The target is an N-acetyltransferase from Candidatus Methanosuratincola.

Target sequence: MEVVNTGKAFTIRLSPRSSAELAYHTEMDLIFLDSTYVPKKFRGKGVGSRLVEAAISHAKENGLRVVPVCPFAAEYFKKHPEHNGMLAQ

Starting nanobody binder, numbered sequentially along the chain: QVKLEESGGGSVQTGGSLRLTCAASGRPRYIVAAGWFRQAPGKEREFVSGIRWVDGSTGYADSVKGRFTISRDNAKNTVDLQMNSLKPEDTAIYYCAASLMYIDVSKESDYKYWGQGTQVTVSS

Computed backbone of the complex, before any changes:
Amino acid sequence: MEVVNTGKAFTIRLSPRSSAELAYHTEMDLIFLDSTYVPKKFRGKGVGSRLVEAAISHAKENGLRVVPVCPFAAEYFKKHPEHNGMLAQ
Amino acid sequence: QVKLEESGGGSVQTGGSLRLTCAASGRPRYIVAAGWFRQAPGKEREFVSGIRWVDGSTGYADSVKGRFTISRDNAKNTVDLQMNSLKPEDTAIYYCAASLMYIDVSKESDYKYWGQGTQVTVSS
Repeated sequence: MEVVNTGKAFTIRLSPRSSAELAYHTEMDLIFLDSTYVPKKFRGKGVGSRLVEAAISHAKENGLRVVPVCPFAAEYFKKHPEHNGMLAQ
Repeated sequence: QVKLEESGGGSVQTGGSLRLTCAASGRPRYIVAAGWFRQAPGKEREFVSGIRWVDGSTGYADSVKGRFTISRDNAKNTVDLQMNSLKPEDTAIYYCAASLMYIDVSKESDYKYWGQGTQVTVSS
């Protein structure tokens, strides 16, 4: 599953007519993870985690800190405390 | 860092009203959840109310539901607690708290930033 950054979202194409998406915006040195959408048919398969992981990698590459605005992103960080250094302070 | 300052506390008779304000400074635009907690003498600090930025959802402790209302003002970077129909058991130090991530607003340990508190005293 390839993650594409559109400049407004990290996306994964799941089928010809279905995509998963993590919408974001940036302000100064922060990236805000605003909403996560995974089509019901594709839930429980690690798609959302792949999107958050792509956002973390992007933040590392660009000197950004992460604000988990949506509940999925916040839960990801709770389950993966090794990434806590990336969180906004 | 985010800094929080409570105001609006004071003394009031039973049945009265007070409005508490929590003013955020430093990086106030980064707050995504806020809440109010209170601590009465000899008791543990307890959840009163909370609000999330993402959807405006609110939570209230059962003991204040229907009497207290939480609201926020993004232009002023404030979070208010309107307290109506006050009772002596509402007497406490009220604390504002904030998070830079989505949280369970009722869970004290999930908040990273705290104010110093403001006293509310409700007399018989």

All structures and outcomes described here are computed, not measured, and real binding may differ.

The first trial makes L100I in the binder's CDR3, where leucine lies against target A88 and Q89. For the complex, this is predicted to be a strongly affinity-reducing change. The variant has no reliable modelled placement on the target. Isoleucine is similarly hydrophobic but branches closer to the backbone, so side-chain shape may matter here.

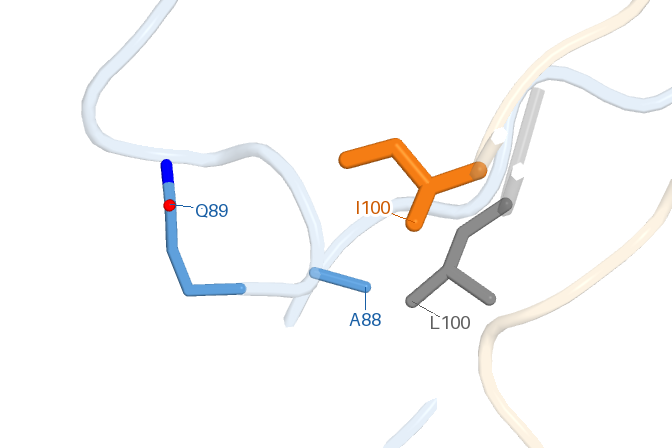
L100I beside target A88 and Q89, with the old side chain in gray, the new one in orange and target residues in blue. Here and below, any dashes link polar atoms that lie close in one sampled model; the description keeps to bonds found in a majority of the models.

The second trial makes K112I in CDR3, replacing a lysine that grazes target Q89. In terms of binding, this presumably leaves the binder inferior to the best design so far, still the starting sequence. I112 makes no lasting target contact. A flexible, positively charged side chain may suit the target's C-terminal end better than a hydrophobic one.

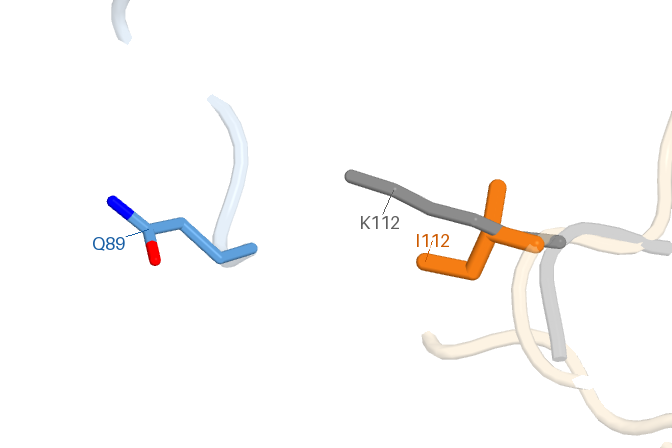
K112I with target Q89.

The third trial combines Y30F in CDR1 with M101V in CDR3. Binder Y30 rests on target L30, and M101 on target P68 and A74. After these mutations, the predicted affinity is much lower. The complex cannot be modelled with confidence. Valine may lack methionine's reach, but that effect cannot be separated from the loss of the tyrosine hydroxyl.

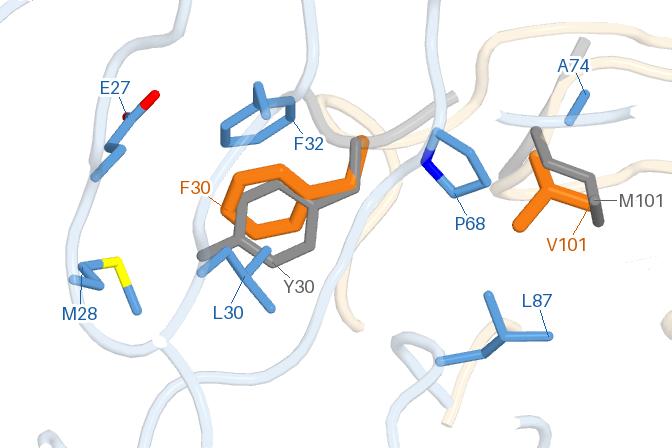
Y30F and M101V with target residues including L30, F32, P68 and A74.

The fourth trial pairs Y102L and Y113P in CDR3. Y102 forms a backbone-to-backbone hydrogen bond with target P68 and lies against C70 and P71, while Y113 brushes target Q89. The pair is predicted to be strongly affinity-reducing. No dependable bound arrangement emerges. Removing the ring at 102 could weaken packing, and proline at 113 could distort the base of the loop.

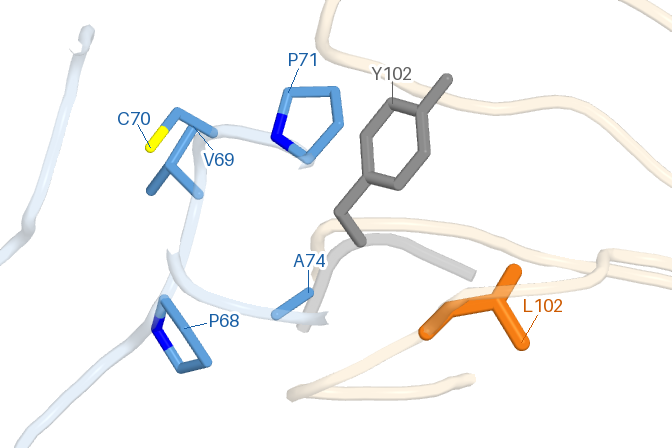
Y102L with target P68, V69, C70, P71 and A74.

The fifth trial makes K112D, reversing the charge of the binder lysine at the edge of target Q89. This presumably makes the binder far inferior to the best design so far. Its position on the target becomes uncertain. Both replacements at 112 remove a positive charge, which may matter, although so light a contact does not explain so large a loss.

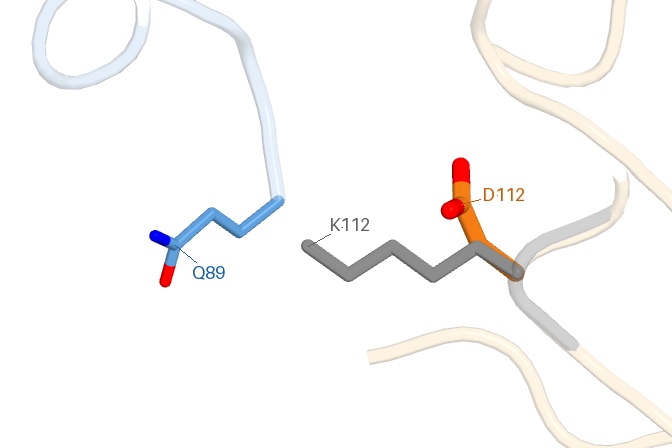
K112D, overlaid on the earlier design's pose, with target Q89.

The sixth trial makes R52N in CDR2, where the arginine has no stable target contact. After R52N, the predicted affinity is higher, and the mutation is carried forward. N52 also stays clear of the target, but target Q89 gains hydrogen bonds from binder S99 and the L100 backbone, along with packing from M101. The effect is probably indirect, perhaps because a smaller, neutral residue lets CDR3 settle differently.

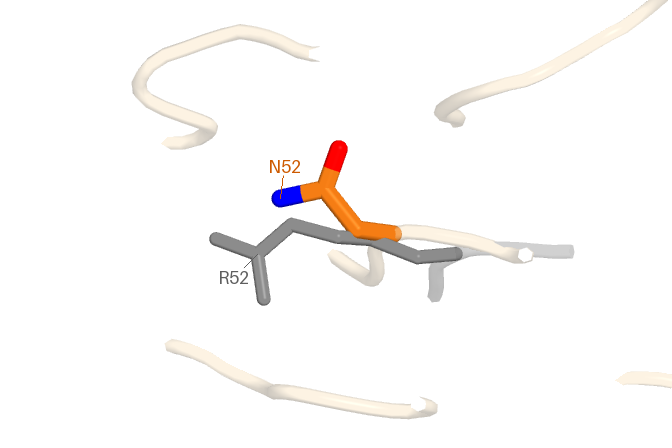
R52N, with no target residue close enough to be drawn.

The seventh trial makes L100Y. The binder's leucine now both contacts target A88 and Q89 and hydrogen-bonds to Q89 through its backbone. L100Y is predicted to be a strongly affinity-reducing change. Tyrosine lies against target L87 instead, and binder S99 and M101 lose their hold on Q89. Binder Y30 leaves target F32 for A88 and Q89. The ring seems to fit poorly in leucine's place, rearranging contacts with the target's tail.

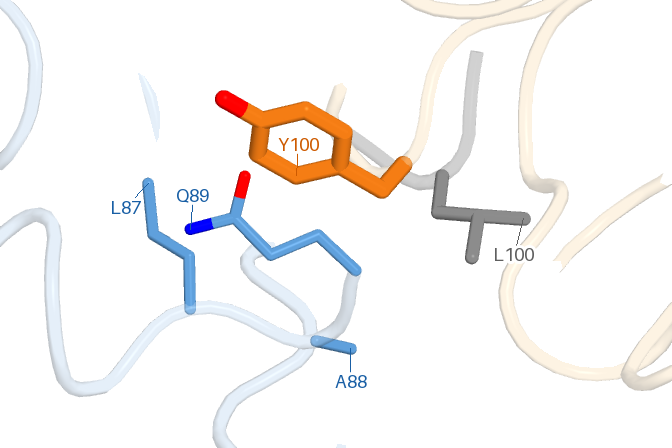
L100Y with target L87, A88 and Q89.

The eighth trial combines A33S in CDR1 with V54F in CDR2. A33 has no persistent target contact, and V54 touches target V69. For binding, the pair presumably makes the binder superior to the best design so far, and both mutations are kept. S33 remains off the interface, whereas F54 spreads across target V69, C70 and P71. Broader coverage of this nonpolar loop is a plausible reason, though neither mutation is tested alone.

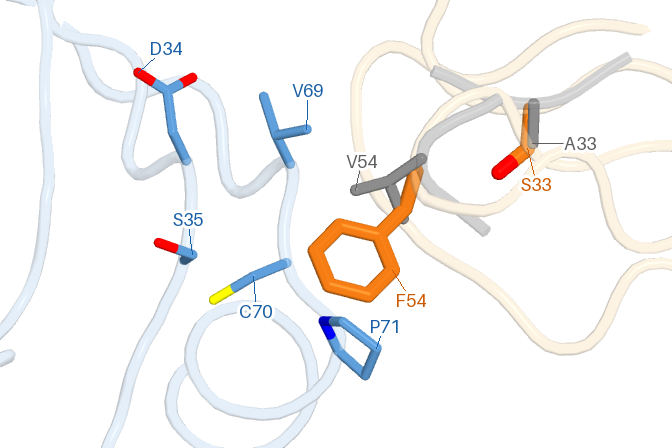
V54F and A33S with target D34, S35, V69, C70 and P71.

The ninth trial combines L100I with D110Q in CDR3. L100 holds target A88 and Q89, and D110 forms a salt bridge with target K78. After these mutations, the predicted affinity is lower. I100 only skims target V67, P68, L87 and A88, and Q110 replaces the salt bridge with a hydrogen bond. Binder S99 and M101 release Q89, while Y30 again shifts toward the tail. A poorer fit at 100 agrees with the first trial, but the lost charge pair may also contribute.

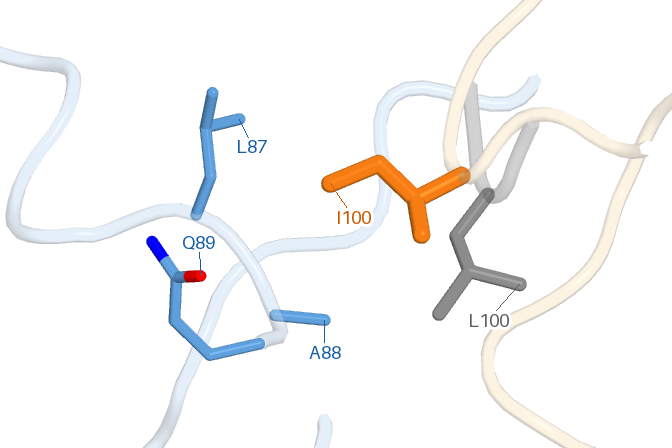
L100I with target L87, A88 and Q89.

The tenth trial makes Y30A in CDR1, where the tyrosine sits against target L30 and F32. This is predicted to be a strongly affinity-enhancing change, and it is carried forward. Alanine makes only light contact with target L30, F32 and V67, and binder R29 adds packing to its salt bridge with target E27. The hydrogen bonds from binder S99 and L100 to Q89 disappear, as does M101's contact there. The tyrosine may have crowded CDR1 against the target's strands.

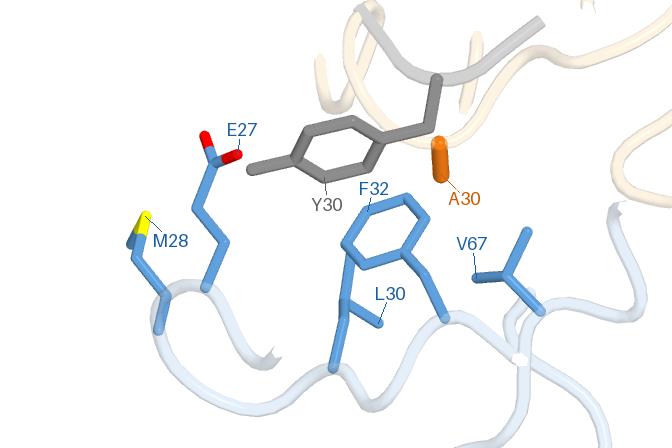
Y30A with target E27, M28, L30, F32 and V67.

The eleventh trial makes Y102D, replacing the binder tyrosine that pairs with the backbone of target P68 and covers C70 and P71. In terms of binding, the variant is presumably far inferior to the best design so far. It has no trustworthy modelled complex. A short, charged side chain is likely a poor match for this nonpolar surface.

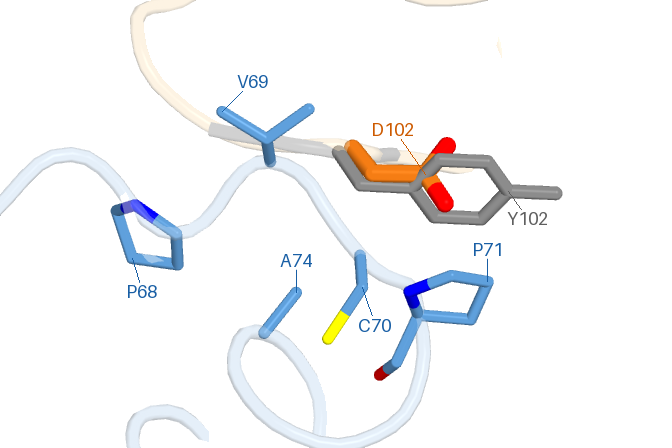
Y102D, overlaid on the earlier design's pose, with target P68, V69, C70, P71 and A74.

The twelfth trial combines R29T in CDR1 with D110L in CDR3. These binder residues form salt bridges with target E27 and K78, respectively. After both mutations, the predicted affinity is about the same, and neither is kept. T29 hydrogen-bonds to E27, while L110 has no sustained target contact. Target Q89 regains hydrogen bonds from binder S99 and L100 and is contacted more closely by K112, which may offset the lost charge pairs.

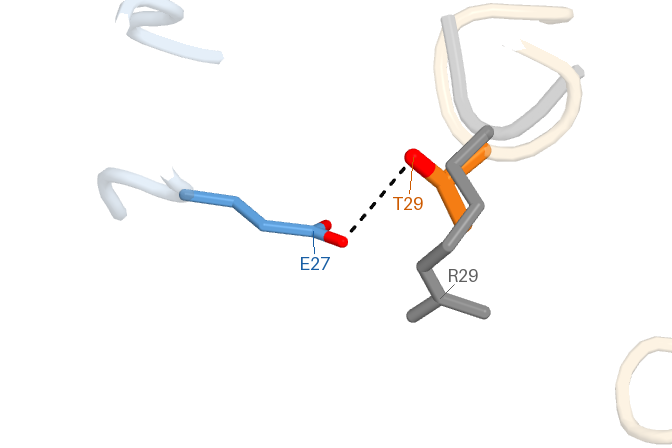
R29T with target E27.

The thirteenth trial makes Y113F at the CDR3 position that brushes target Q89. This is predicted to be a roughly affinity-neutral change, and the design retains tyrosine. Phenylalanine makes the same glancing contact, suggesting that the hydroxyl adds little.

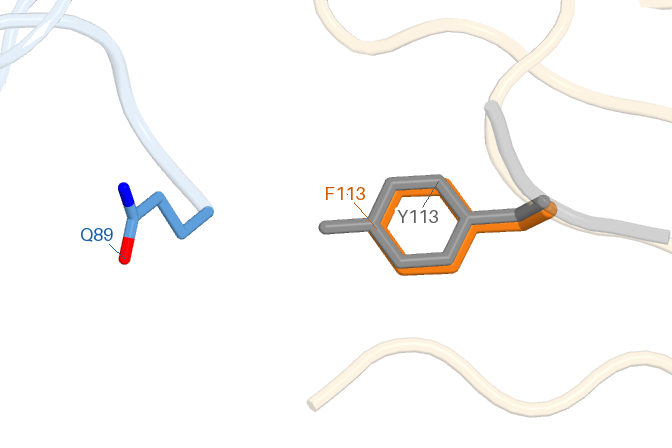
Y113F with target Q89.

The fourteenth trial makes Y102T, again changing the binder residue that bonds to target P68 and lies over C70 and P71. For binding, this presumably leaves the variant inferior to the best design so far. Threonine preserves the backbone bond and the P71 contact and adds a hydrogen bond to the backbone of target V69, but it loses C70. The added polar contact apparently cannot replace the ring's broad coverage.

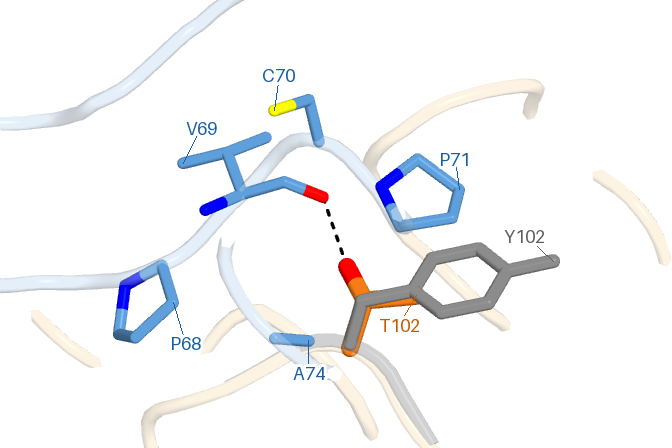
Y102T with target P68, V69, C70, P71 and A74.

The fifteenth trial combines R27S in CDR1 with Y102I in CDR3. Binder R27 forms a salt bridge with target D29, rests on L30 and hydrogen-bonds to the Q89 backbone, while Y102 engages target P68, C70 and P71. After these mutations, the predicted affinity is much lower. The binder cannot be placed reliably. Losing either the arginine's reach and charge or the tyrosine's ring could account for this.

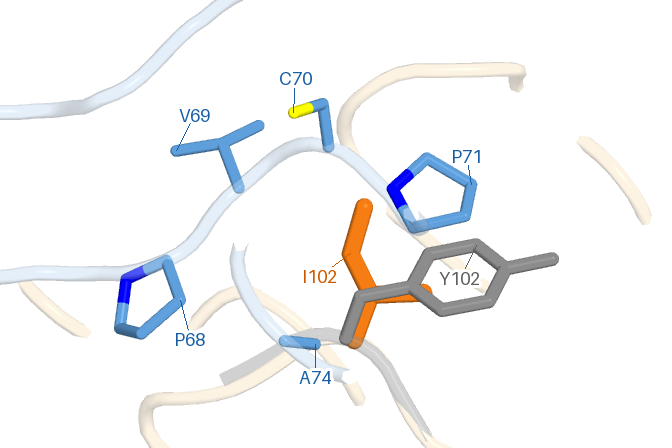
Y102I, overlaid on the earlier design's pose, with target P68, V69, C70, P71 and A74.

The sixteenth trial combines A30Y in CDR1 with F54I in CDR2. A30 lightly meets target L30, F32 and V67, and F54 spans target V69, C70 and P71. The pair is predicted to be strongly affinity-reducing. Y30 returns to target L30 and F32, and I54 reaches only V69. The Q89 contacts of binder S99, L100 and M101 reappear without rescuing the variant. Undoing Y30A probably explains part of the loss, and reduced coverage at 54 may add to it.

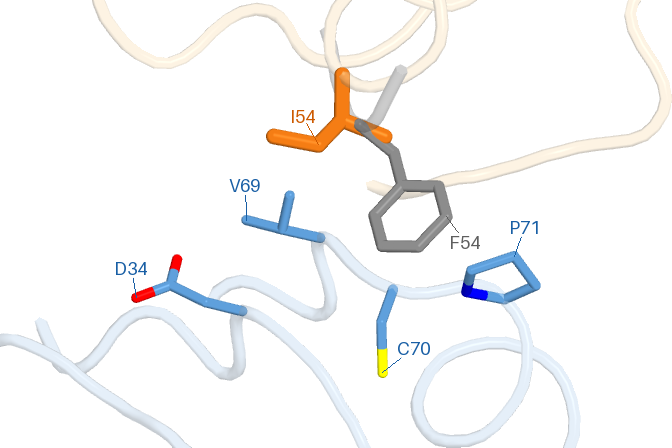
F54I with target D34, V69, C70 and P71.

The best design overall comes from the tenth trial and carries Y30A, A33S, R52N and V54F. It is predicted to bind far better than the starting design, with a confidently modelled interface.

Final sequence: QVKLEESGGGSVQTGGSLRLTCAASGRPRAIVSAGWFRQAPGKEREFVSGINWFDGSTGYADSVKGRFTISRDNAKNTVDLQMNSLKPEDTAIYYCAASLMYIDVSKESDYKYWGQGTQVTVSS

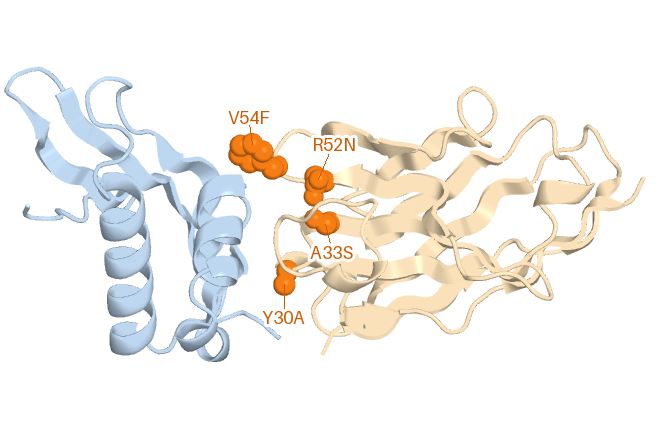
The final complex, with the target in pale blue, the binder in pale orange and side chains that differ from the start as orange spheres.

The predictions favor a binder that covers the target's largely nonpolar stretch from V67 to A74. Binder Y102 supplies a ring against C70 and P71 and a backbone bond to P68. F54 extends the aromatic coverage over V69 to P71, M101 reaches P68 and A74, and V32 meets V67. Elsewhere on the binder, leucine is preferred at 100 against target A88 and Q89, a small residue at 30, asparagine over arginine at 52, and lysine at 112.

Around this core, binder R27, R29 and D110 pair with target D29, E27 and K78, respectively, although the latter two salt bridges can be lost together at little predicted cost. The predictions disfavor a small or acidic residue at binder position 102, isoleucine or tyrosine at 100, tyrosine at 30, and isoleucine or aspartate at 112. Extra hydrogen bonds to target Q89 accompany gains and losses alike, so they are a poor guide on their own.